The target was an RCK C-terminal domain-containing protein from Actinomycetota, possibly a single domain of it: MIIDESREPRLQIDEAEPFRIDGARVIRDIERSTLTDIRRHGAPFELPVGARVTLWAGPNVIFVGKAVDEHHVLDLLSTESDDDLAGDEII

The starting design was an antibody Fv: VH: QVQLQQSGTELKKPGASVKISCKATGYTITSGFLEWIKQRPGHGLEWIGEIYPKKGYTNYNENFKGKATFTANTSSNTVYMQLSSLTSEDSAVYYCARELRPLFLAYWGQGTLVTVSA VL: DIVMTQSQKFMSTSVGDRVSVTCKASQNIVGVLAWYQEKPGQSPKTLIYSASNRYSGVPDRFTGSASGTDFTLTITNVQSEDLAEYFCQQAFSNTYTFGGGTKLEIK

This is the structural model for those sequences.
């Protein structure tokens, strides 16, 4: 799913004020979901590792997760039987 | 069958240090964040901080900066917490916990009792 | 820090009853809240994540709900094994905080 400017996207890092971004990409997999390709001012936005990241589309929250590297936020869904790959590289 | 096995009970004197281990089985510690929690009777649960070994990332609750230090040994799949300059306020049960869907603590260790007395 | 307040420290109920444990956040946490159960002599277990999602293996008599900054864990058809302390926890900020806990006694 591509999030572009028409959705009024804002990114929130931890409890800081949300800020406008140009867009991002949300990949929803049955086992895990990823927020990536975040752009601001026409350029890739680099995330602080470990940051809590919330993606807003107008008033609505559409993704919540933690940054696992400078470019990827993970929302990991794990079960007790399928946990062995939960935190490995998804990309 | 994810399990977190913590080291045993510690009896310490004020001013000493203690190092608590948290050995993971059923997953690799580089795959996610591991949290440390303090529990004292009458004070509830207190988050100490977290470690993400893959990136060498640590994040400490401000109240525990200078008190707690996290390290990891990926070869033994074990995370450690060291508590320094122990006082009676450090007497507690300490838990390690694995965070899943980054925002909840799915698997908890059995806890490590630390008692600090003169 | 985000303060999580559980105003009821103790609650008493009977088998078969319905009980609600409440938790209030000091600011908007956008539903990023978990509920934990700690039975005597056991480590905490996750009941609810993201305010209303039951964790795997949790009986459906446990229900989480939210209204603004007010969060509720509701237990229907209370069973004797529900004797425990219940904690809320927010994970919205980079400093996780817990509520003070609510001890549930079963008569």
């Amino acid at each position: 799913m591509i999030i572009d400017e028409s959705r009024e996207p804002r990114l929130q890092i931890d409890e800081a004020e949300p800020f406008r971004i140009d867009g991002a990409r949300v990949i929803r997999d049955i086992e895990r979901s990823t927020l990536t390709d975040i752009r601001r001012h026409g350029a890739p936005f680099e995330l602080p590792v470990g940051a809590r990241v919330t993606l807003w589309a107008g008033p609505n929250v559409i993704f919540v997760g933690k940054a696992v590297d400078e470019h990827h936020v993970l929302d990991l869904l794990s079960t007790e039987s399928d946990d062995d790959l939960a935190g490995d590289e998804i990309i | 069958q994810v399990q977190l096995q913590q080291s045993g009970t510690e009896l310490k004197k004020p001013g000493a240090s203690v190092k608590i281990s948290c050995k993971a089985t059923g997953y690799t510690i580089t795959s996610g964040f591991l949290e440390w929690i303090k529990q004292r009777p009458g004070h509830g649960l207190e988050w100490i901080g977290e470690i993400y070994p893959k990136k060498g990332y640590t994040n400490y609750n401000e109240n525990f900066k200078g008190k707690a230090t996290f390290t990891a040994n990926t070869s033994s799949n074990t995370v450690y917490m060291q508590l320094s300059s122990l006082t009676s306020e450090d007497s507690a049960v300490y838990y390690c916990a694995r965070e899943l869907r980054p925002l909840f603590l799915a698997y908890w260790g059995q806890g490590t009792l630390v008692t600090v007395s003169a | 820090d985000i303060v999580m307040t559980q105003s009821q420290k103790f609650m008493s109920t009977s088998v078969g009853d319905r009980v609600s444990v409440t938790c209030k956040a000091s600011q908007n946490i956008v539903g990023v809240l978990a509920w934990y159960q700690e039975k005597p002599g056991q480590s905490p277990k996750t009941l609810i994540y993201s305010a209303s999602n039951r964790y795997s293996g949790v009986p459906d008599r446990f229900t989480g709900s939210a209204s603004g900054t007010d969060f509720t864990l509701t237990i229907t058809n209370v069973q004797s094994e529900d004797l425990a302390e219940y904690f809320c926890q927010q994970a919205f900020s980079n400093t996780y905080t817990f509520g003070g806990g609510t001890k549930l006694e079963i008569k």

All structures and binding effects here came from prediction, not from laboratory tests. H: and L: mark the binder's heavy and light chains, unprefixed residues belong to the target, and numbering runs sequentially along each chain.

The design sat over the target's strand residues Arg52 and Lys66. H:Glu50 formed salt bridges with both, H:Glu35 and H:Glu99 paired with Lys66, and L:Tyr96 hydrogen-bonded to Arg52. CDR-H2 covered Val49, CDR-H3 reached the loop holding Asp75 and Leu76, and the light chain touched Asp14, Glu15, Trp56 and Val61.

## Candidate 1

The variant combining H:p.Tyr52Trp and L:p.Tyr96Glu showed far poorer predicted binding than the start. H:Tyr52 in CDR-H2 had rested on Val49 and Val68, while L:Tyr96 in CDR-L3 had both lain against Arg52 and hydrogen-bonded to it. The variant could not be placed reliably. Tryptophan may have been too bulky, or glutamate too close to the binder's other acids, but the effects could not be separated.

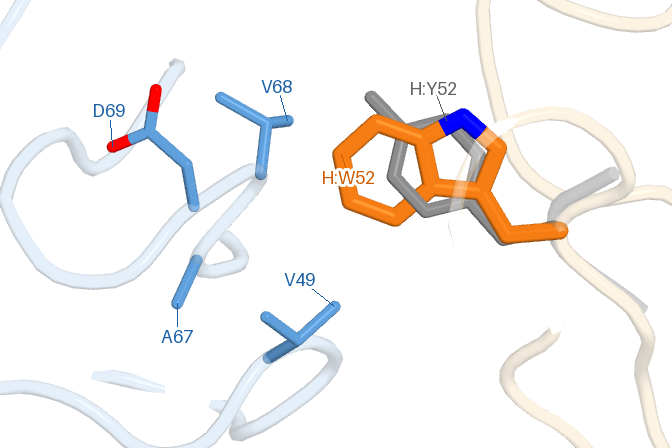
H:p.Tyr52Trp near Val49 and Val68, overlaid on the earlier pose, with the old side chain gray, the new one orange and target residues blue. Here and below, any dashes link polar atoms that lie close in one sampled model; the text goes by what most predictions agree on, which may be fewer bonds.

## Candidate 2

With H:p.Arg98Leu and H:p.Tyr107His in place, the binder was predicted to hold the target more tightly, and this became the running best. Neither position, at opposite ends of CDR-H3, made lasting contact with the target before or after. The pose moved, so one or both changes may have altered how the loop was presented.

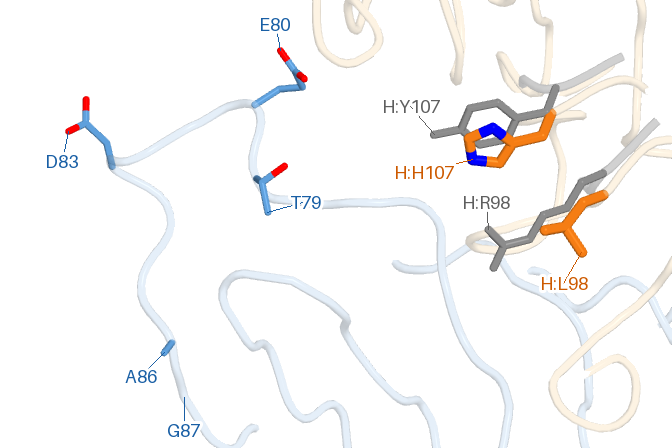
H:p.Arg98Leu and H:p.Tyr107His, with Thr79, Glu80 and Asp83.

## Candidate 3

The modelled interface after H:p.Leu103Phe was plausibly less stable than that of the running best. This CDR-H3 leucine had nestled against Val64, Gly65 and Leu76. Phenylalanine kept those neighbours and also reached Arg52, which gained a hydrogen bond to the L:Phe92 backbone but lost its salt bridge with H:Glu50. L:Phe92 also left Gln12. The larger ring may have disturbed Arg52 at a cost its extra packing could not repay.

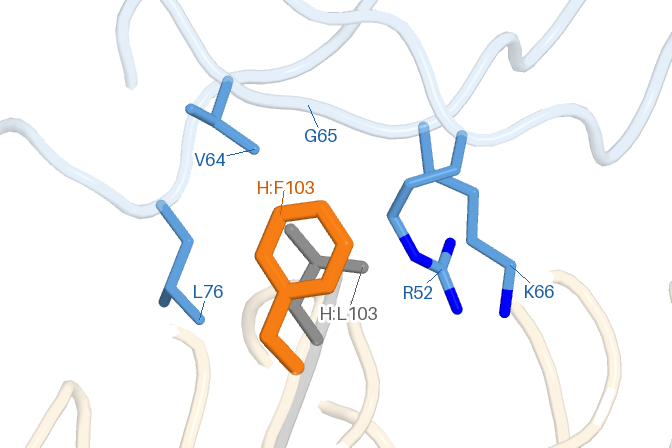
H:p.Leu103Phe among Arg52, Val64, Gly65 and Leu76.

## Candidate 4

The variant carrying H:p.Tyr57Phe and L:p.Arg54His showed poorer predicted binding. In CDR-H2, phenylalanine covered Val49 and Gly50 just as tyrosine had, and the CDR-L2 position stayed clear of the target. Elsewhere, the L:Asn94 backbone lost a hydrogen bond to Glu15. The local contacts did not explain the decline or assign it to either change.

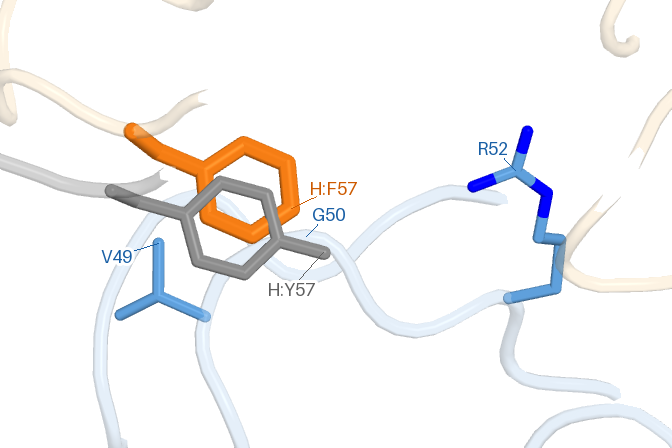
H:p.Tyr57Phe beside Val49, Gly50 and Arg52.

## Candidate 5

Once L:p.Val30Thr and L:p.Phe92Tyr were introduced, the binder was expected to bind far more loosely. L:Val30 in CDR-L1 had leaned on Trp56 and Val61, and L:Phe92 in CDR-L3 on Gln12 and Glu15. No dependable pose emerged. Each change added a hydroxyl, which is costly to bury without a partner, and either could have been responsible.

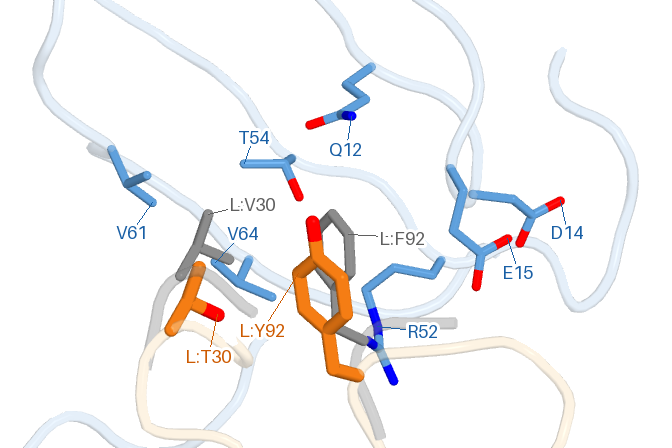
L:p.Val30Thr and L:p.Phe92Tyr, with Gln12, Glu15 and Val61.

## Candidate 6

The interface after H:p.Ser31Arg was predicted to be more stable, making this the running best. The CDR-H1 serine had made no persistent contact. Arginine reached Glu80, lying against it and hydrogen-bonding to its backbone, while H:Arg101 gained a salt bridge with Asp75. A long, positive side chain probably suited this acidic stretch of the target.

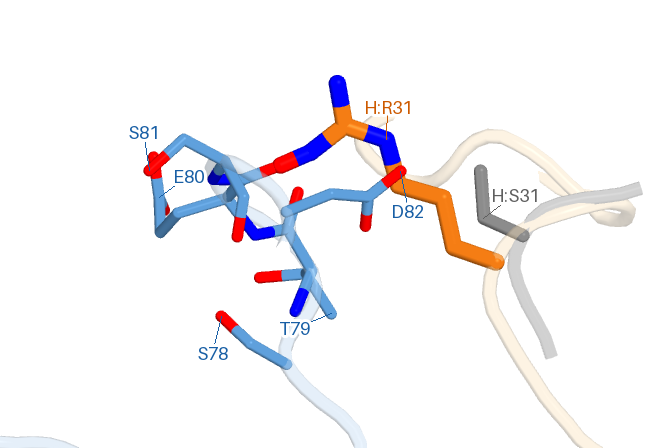
H:p.Ser31Arg beside the segment from Ser78 to Asp82, including Glu80.

## Candidate 7

The H:p.Pro102Arg variant showed poorer computed binding than the new running best. The CDR-H3 proline had pressed against Asp75, whereas arginine only grazed it, and the binder shifted. Opposite charges did not yield a salt bridge here. Proline's compact ring and restrained backbone probably mattered more.

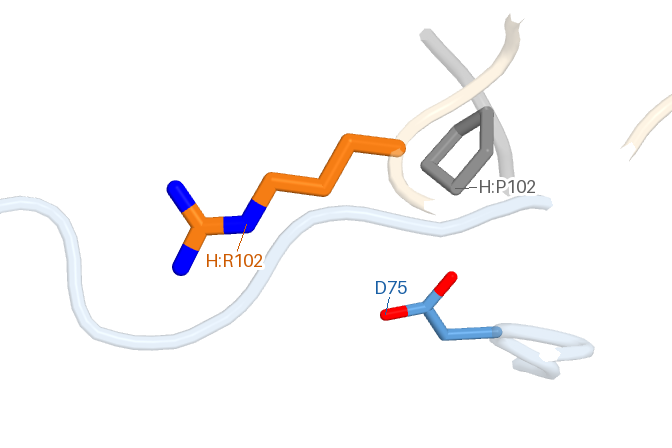
H:p.Pro102Arg near Asp75, with the earlier binder overlaid on the new pose.

## Candidate 8

With H:p.Leu100Ile, the binder was predicted to bind more tightly, and the change was carried forward in the running best. The CDR-H3 leucine had touched Leu77 and shared a backbone hydrogen bond with it, while isoleucine made no sustained contact. As the pose adjusted, H:Arg101 exchanged its Asp75 salt bridge for a hydrogen bond to the Leu76 backbone, and H:Pro102 gained packing on Lys66 and Leu74. Isoleucine branches closer to the backbone, which may have steered the loop into a better fit for its neighbours.

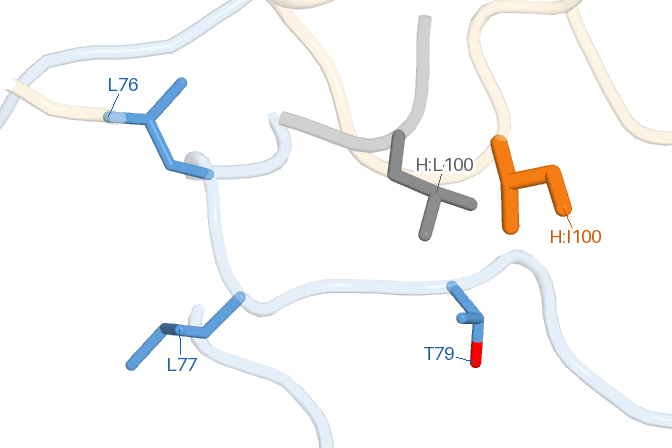
H:p.Leu100Ile with Leu76, Leu77 and Thr79.

## Candidate 9

The modelled interface after H:p.Leu103Gly was plausibly far less stable. By then the leucine sat among Arg52, Gly65, Lys66 and Leu76, but glycine merely brushed Leu76. The binder moved, losing the H:Glu35 salt bridge to Lys66 and the H:Arg101 bond to Leu76. New light-chain contacts with Val64 and Leu77 came at the price of H:Arg101 approaching the like-charged Arg32. Taken with the phenylalanine result, this suggested a space best filled by something leucine-sized.

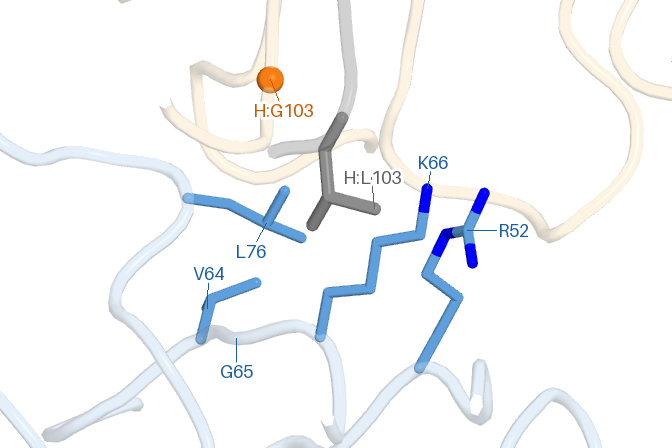
H:p.Leu103Gly among Arg52, Gly65, Lys66 and Leu76.

## Candidate 10

The variant pairing H:p.Glu35Trp with H:p.Glu50Lys showed far poorer predicted binding. H:Glu35 in CDR-H1 had formed a salt bridge with Lys66, and H:Glu50 in CDR-H2 with both Arg52 and Lys66. The complex had no well-defined arrangement afterwards. Replacing these acids with a bulky ring and a positive charge probably left the basic patch poorly matched, though each change's share was unknown.

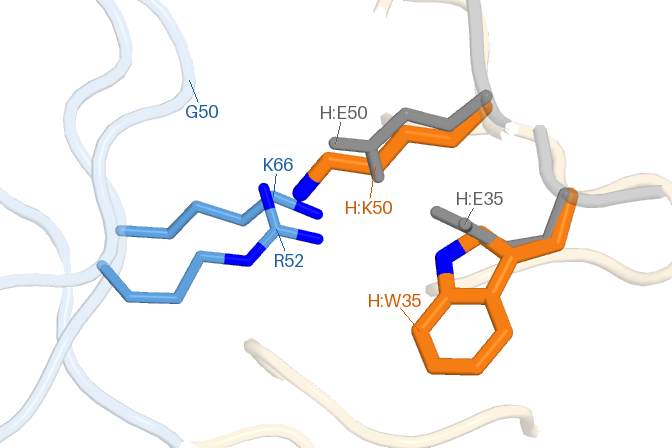
H:p.Glu35Trp and H:p.Glu50Lys near Arg52 and Lys66, overlaid on the earlier pose.

## Candidate 11

Once H:p.Glu50Leu and L:p.Tyr49Leu were made, the binder was expected to hold the target far more loosely. The glutamate had bridged Arg52 and Lys66, while the framework tyrosine had only skimmed Leu77. No trustworthy pose was found. Leucine cannot balance a charge, so the heavy-chain change seemed the likelier cause, although it was not tested alone.

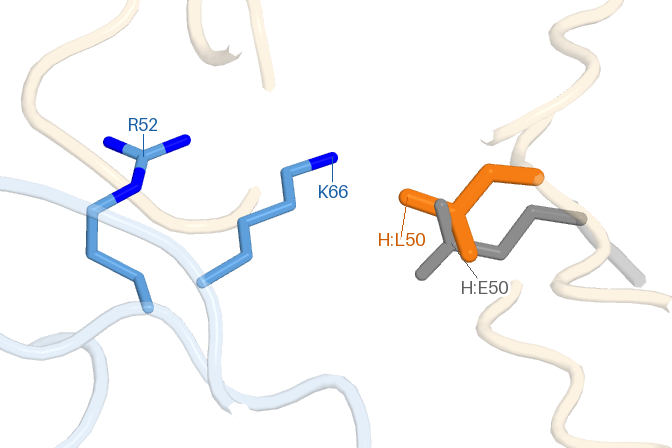
H:p.Glu50Leu with Arg52 and Lys66.

## Candidate 12

The interface after H:p.Arg101Leu and H:p.Phe104Met, both in CDR-H3, was predicted to be far less stable. Leucine lay against Leu76 and Leu77 but could not supply arginine's hydrogen bond to the Leu76 backbone. Methionine lost phenylalanine's faint touch on Leu76. In the shifted pose, H:Glu50 parted from Arg52 and H:Leu103 from Gly65 and Lys66. New hydrogen bonds from H:Tyr52 to Val68 and from L:Ala91 to Arg52 apparently did not compensate for what the pair disturbed.

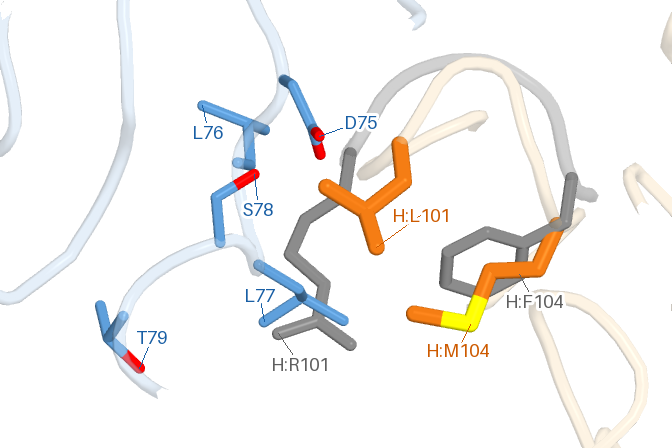
H:p.Arg101Leu and H:p.Phe104Met beside Asp75, Leu76 and Leu77.

## Candidate 13

The H:p.Pro102Gly variant showed far poorer computed binding. Proline had fitted against Lys66, Leu74, Asp75 and Leu76, while glycine kept only a glancing contact with Leu76. H:Arg101 lost its bond to Leu76, and H:Leu103 left Gly65 and Lys66, although H:Tyr52 gained a bond to Val68 and H:Ile100 reached Glu80. As with arginine, removing the ring probably cost both packing and loop rigidity.

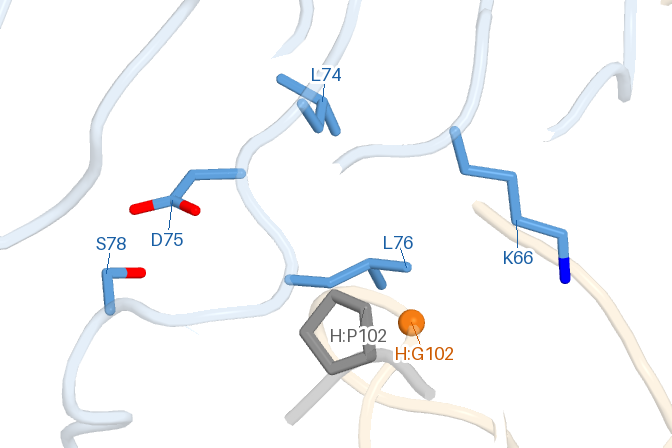
H:p.Pro102Gly among Lys66, Leu74, Asp75 and Leu76.

## Candidate 14

With L:p.Ser93Tyr, the binder was predicted to bind far more loosely. The CDR-L3 serine had hydrogen-bonded to Glu15. Tyrosine still touched Glu15 and kept the backbone bond to Arg52, but lost the serine's bond. L:Phe92 moved from Gln12 and Glu15 to Thr54, and H:Pro102 left Asp75. Despite gains at L:Asn94 and H:Leu103, the site seemed to suit a small hydroxyl close to the backbone.

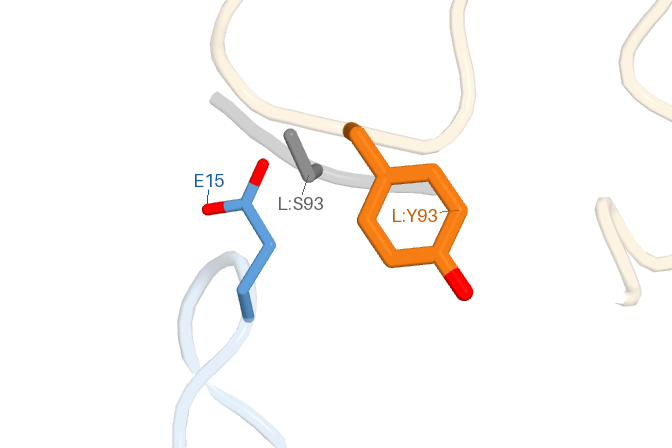
L:p.Ser93Tyr beside Glu15.

## Candidate 15

The modelled interface after H:p.Glu50Asp was plausibly far less stable. Where glutamate had paired with Arg52 and Lys66, aspartate gave no credible pose. It kept the charge but was one methylene shorter. Alongside the lysine and leucine variants, this implied that the position needed both negative charge and reach.

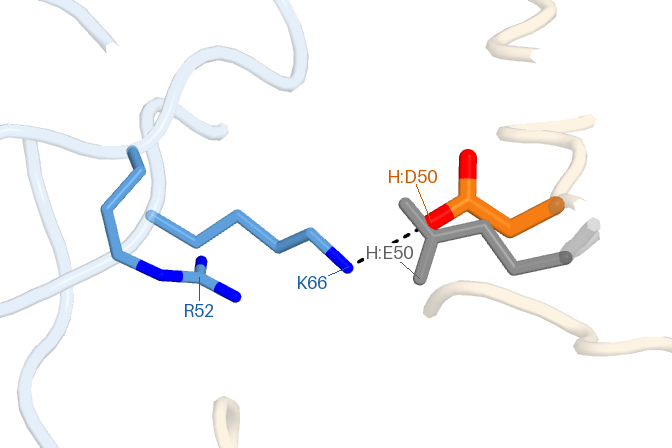
H:p.Glu50Asp with Arg52 and Lys66.

## The final design and what the target wants

The best design overall was candidate 8, carrying H:p.Ser31Arg, H:p.Arg98Leu, H:p.Leu100Ile and H:p.Tyr107His: VH: QVQLQQSGTELKKPGASVKISCKATGYTITRGFLEWIKQRPGHGLEWIGEIYPKKGYTNYNENFKGKATFTANTSSNTVYMQLSSLTSEDSAVYYCALEIRPLFLAHWGQGTLVTVSA VL: DIVMTQSQKFMSTSVGDRVSVTCKASQNIVGVLAWYQEKPGQSPKTLIYSASNRYSGVPDRFTGSASGTDFTLTITNVQSEDLAEYFCQQAFSNTYTFGGGTKLEIK

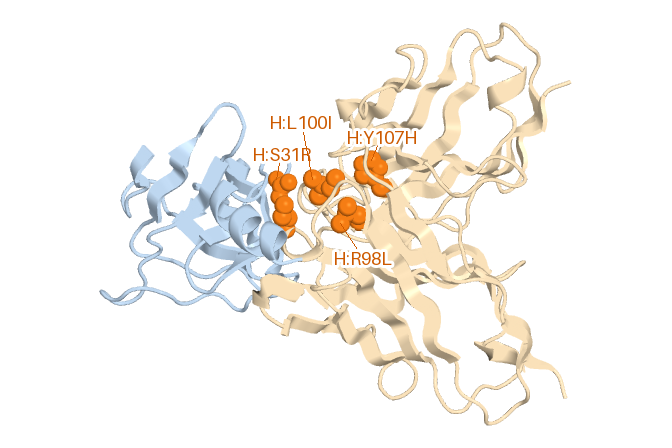
The final complex, with the target pale blue, the binder pale orange and side chains that differ from the start as orange spheres.

Its predicted binding was far better than that of the start, with moderate confidence in the interface. None of the changed residues made steady target contact in this model, not even H:Arg31, so their benefit may have been largely indirect.

The predictions favored meeting Arg52 and Lys66 with acids, above all a full-length glutamate at H:50, accompanied by H:Glu35 and H:Glu99. Between Lys66 and the Leu74 to Leu77 loop, they favored a rigid proline at H:102 and a medium-sized aliphatic side chain at H:103. Glu15 was best met by the small hydroxyl of L:Ser93. Support for a hydrogen-bond donor at H:101, tyrosines at H:52, H:57 and L:96, and nonpolar residues at L:30 and L:92 was less direct, because these were changed only in pairs.

The predictions disfavored shortening, neutralizing or reversing the acid at H:50, putting glycine at H:102 or H:103, and adding bulk at H:102, H:103 or L:93. They favored keeping the central contacts intact and tuning the residues around them, with arginine at H:31, isoleucine at H:100, and leucine at H:98 together with histidine at H:107.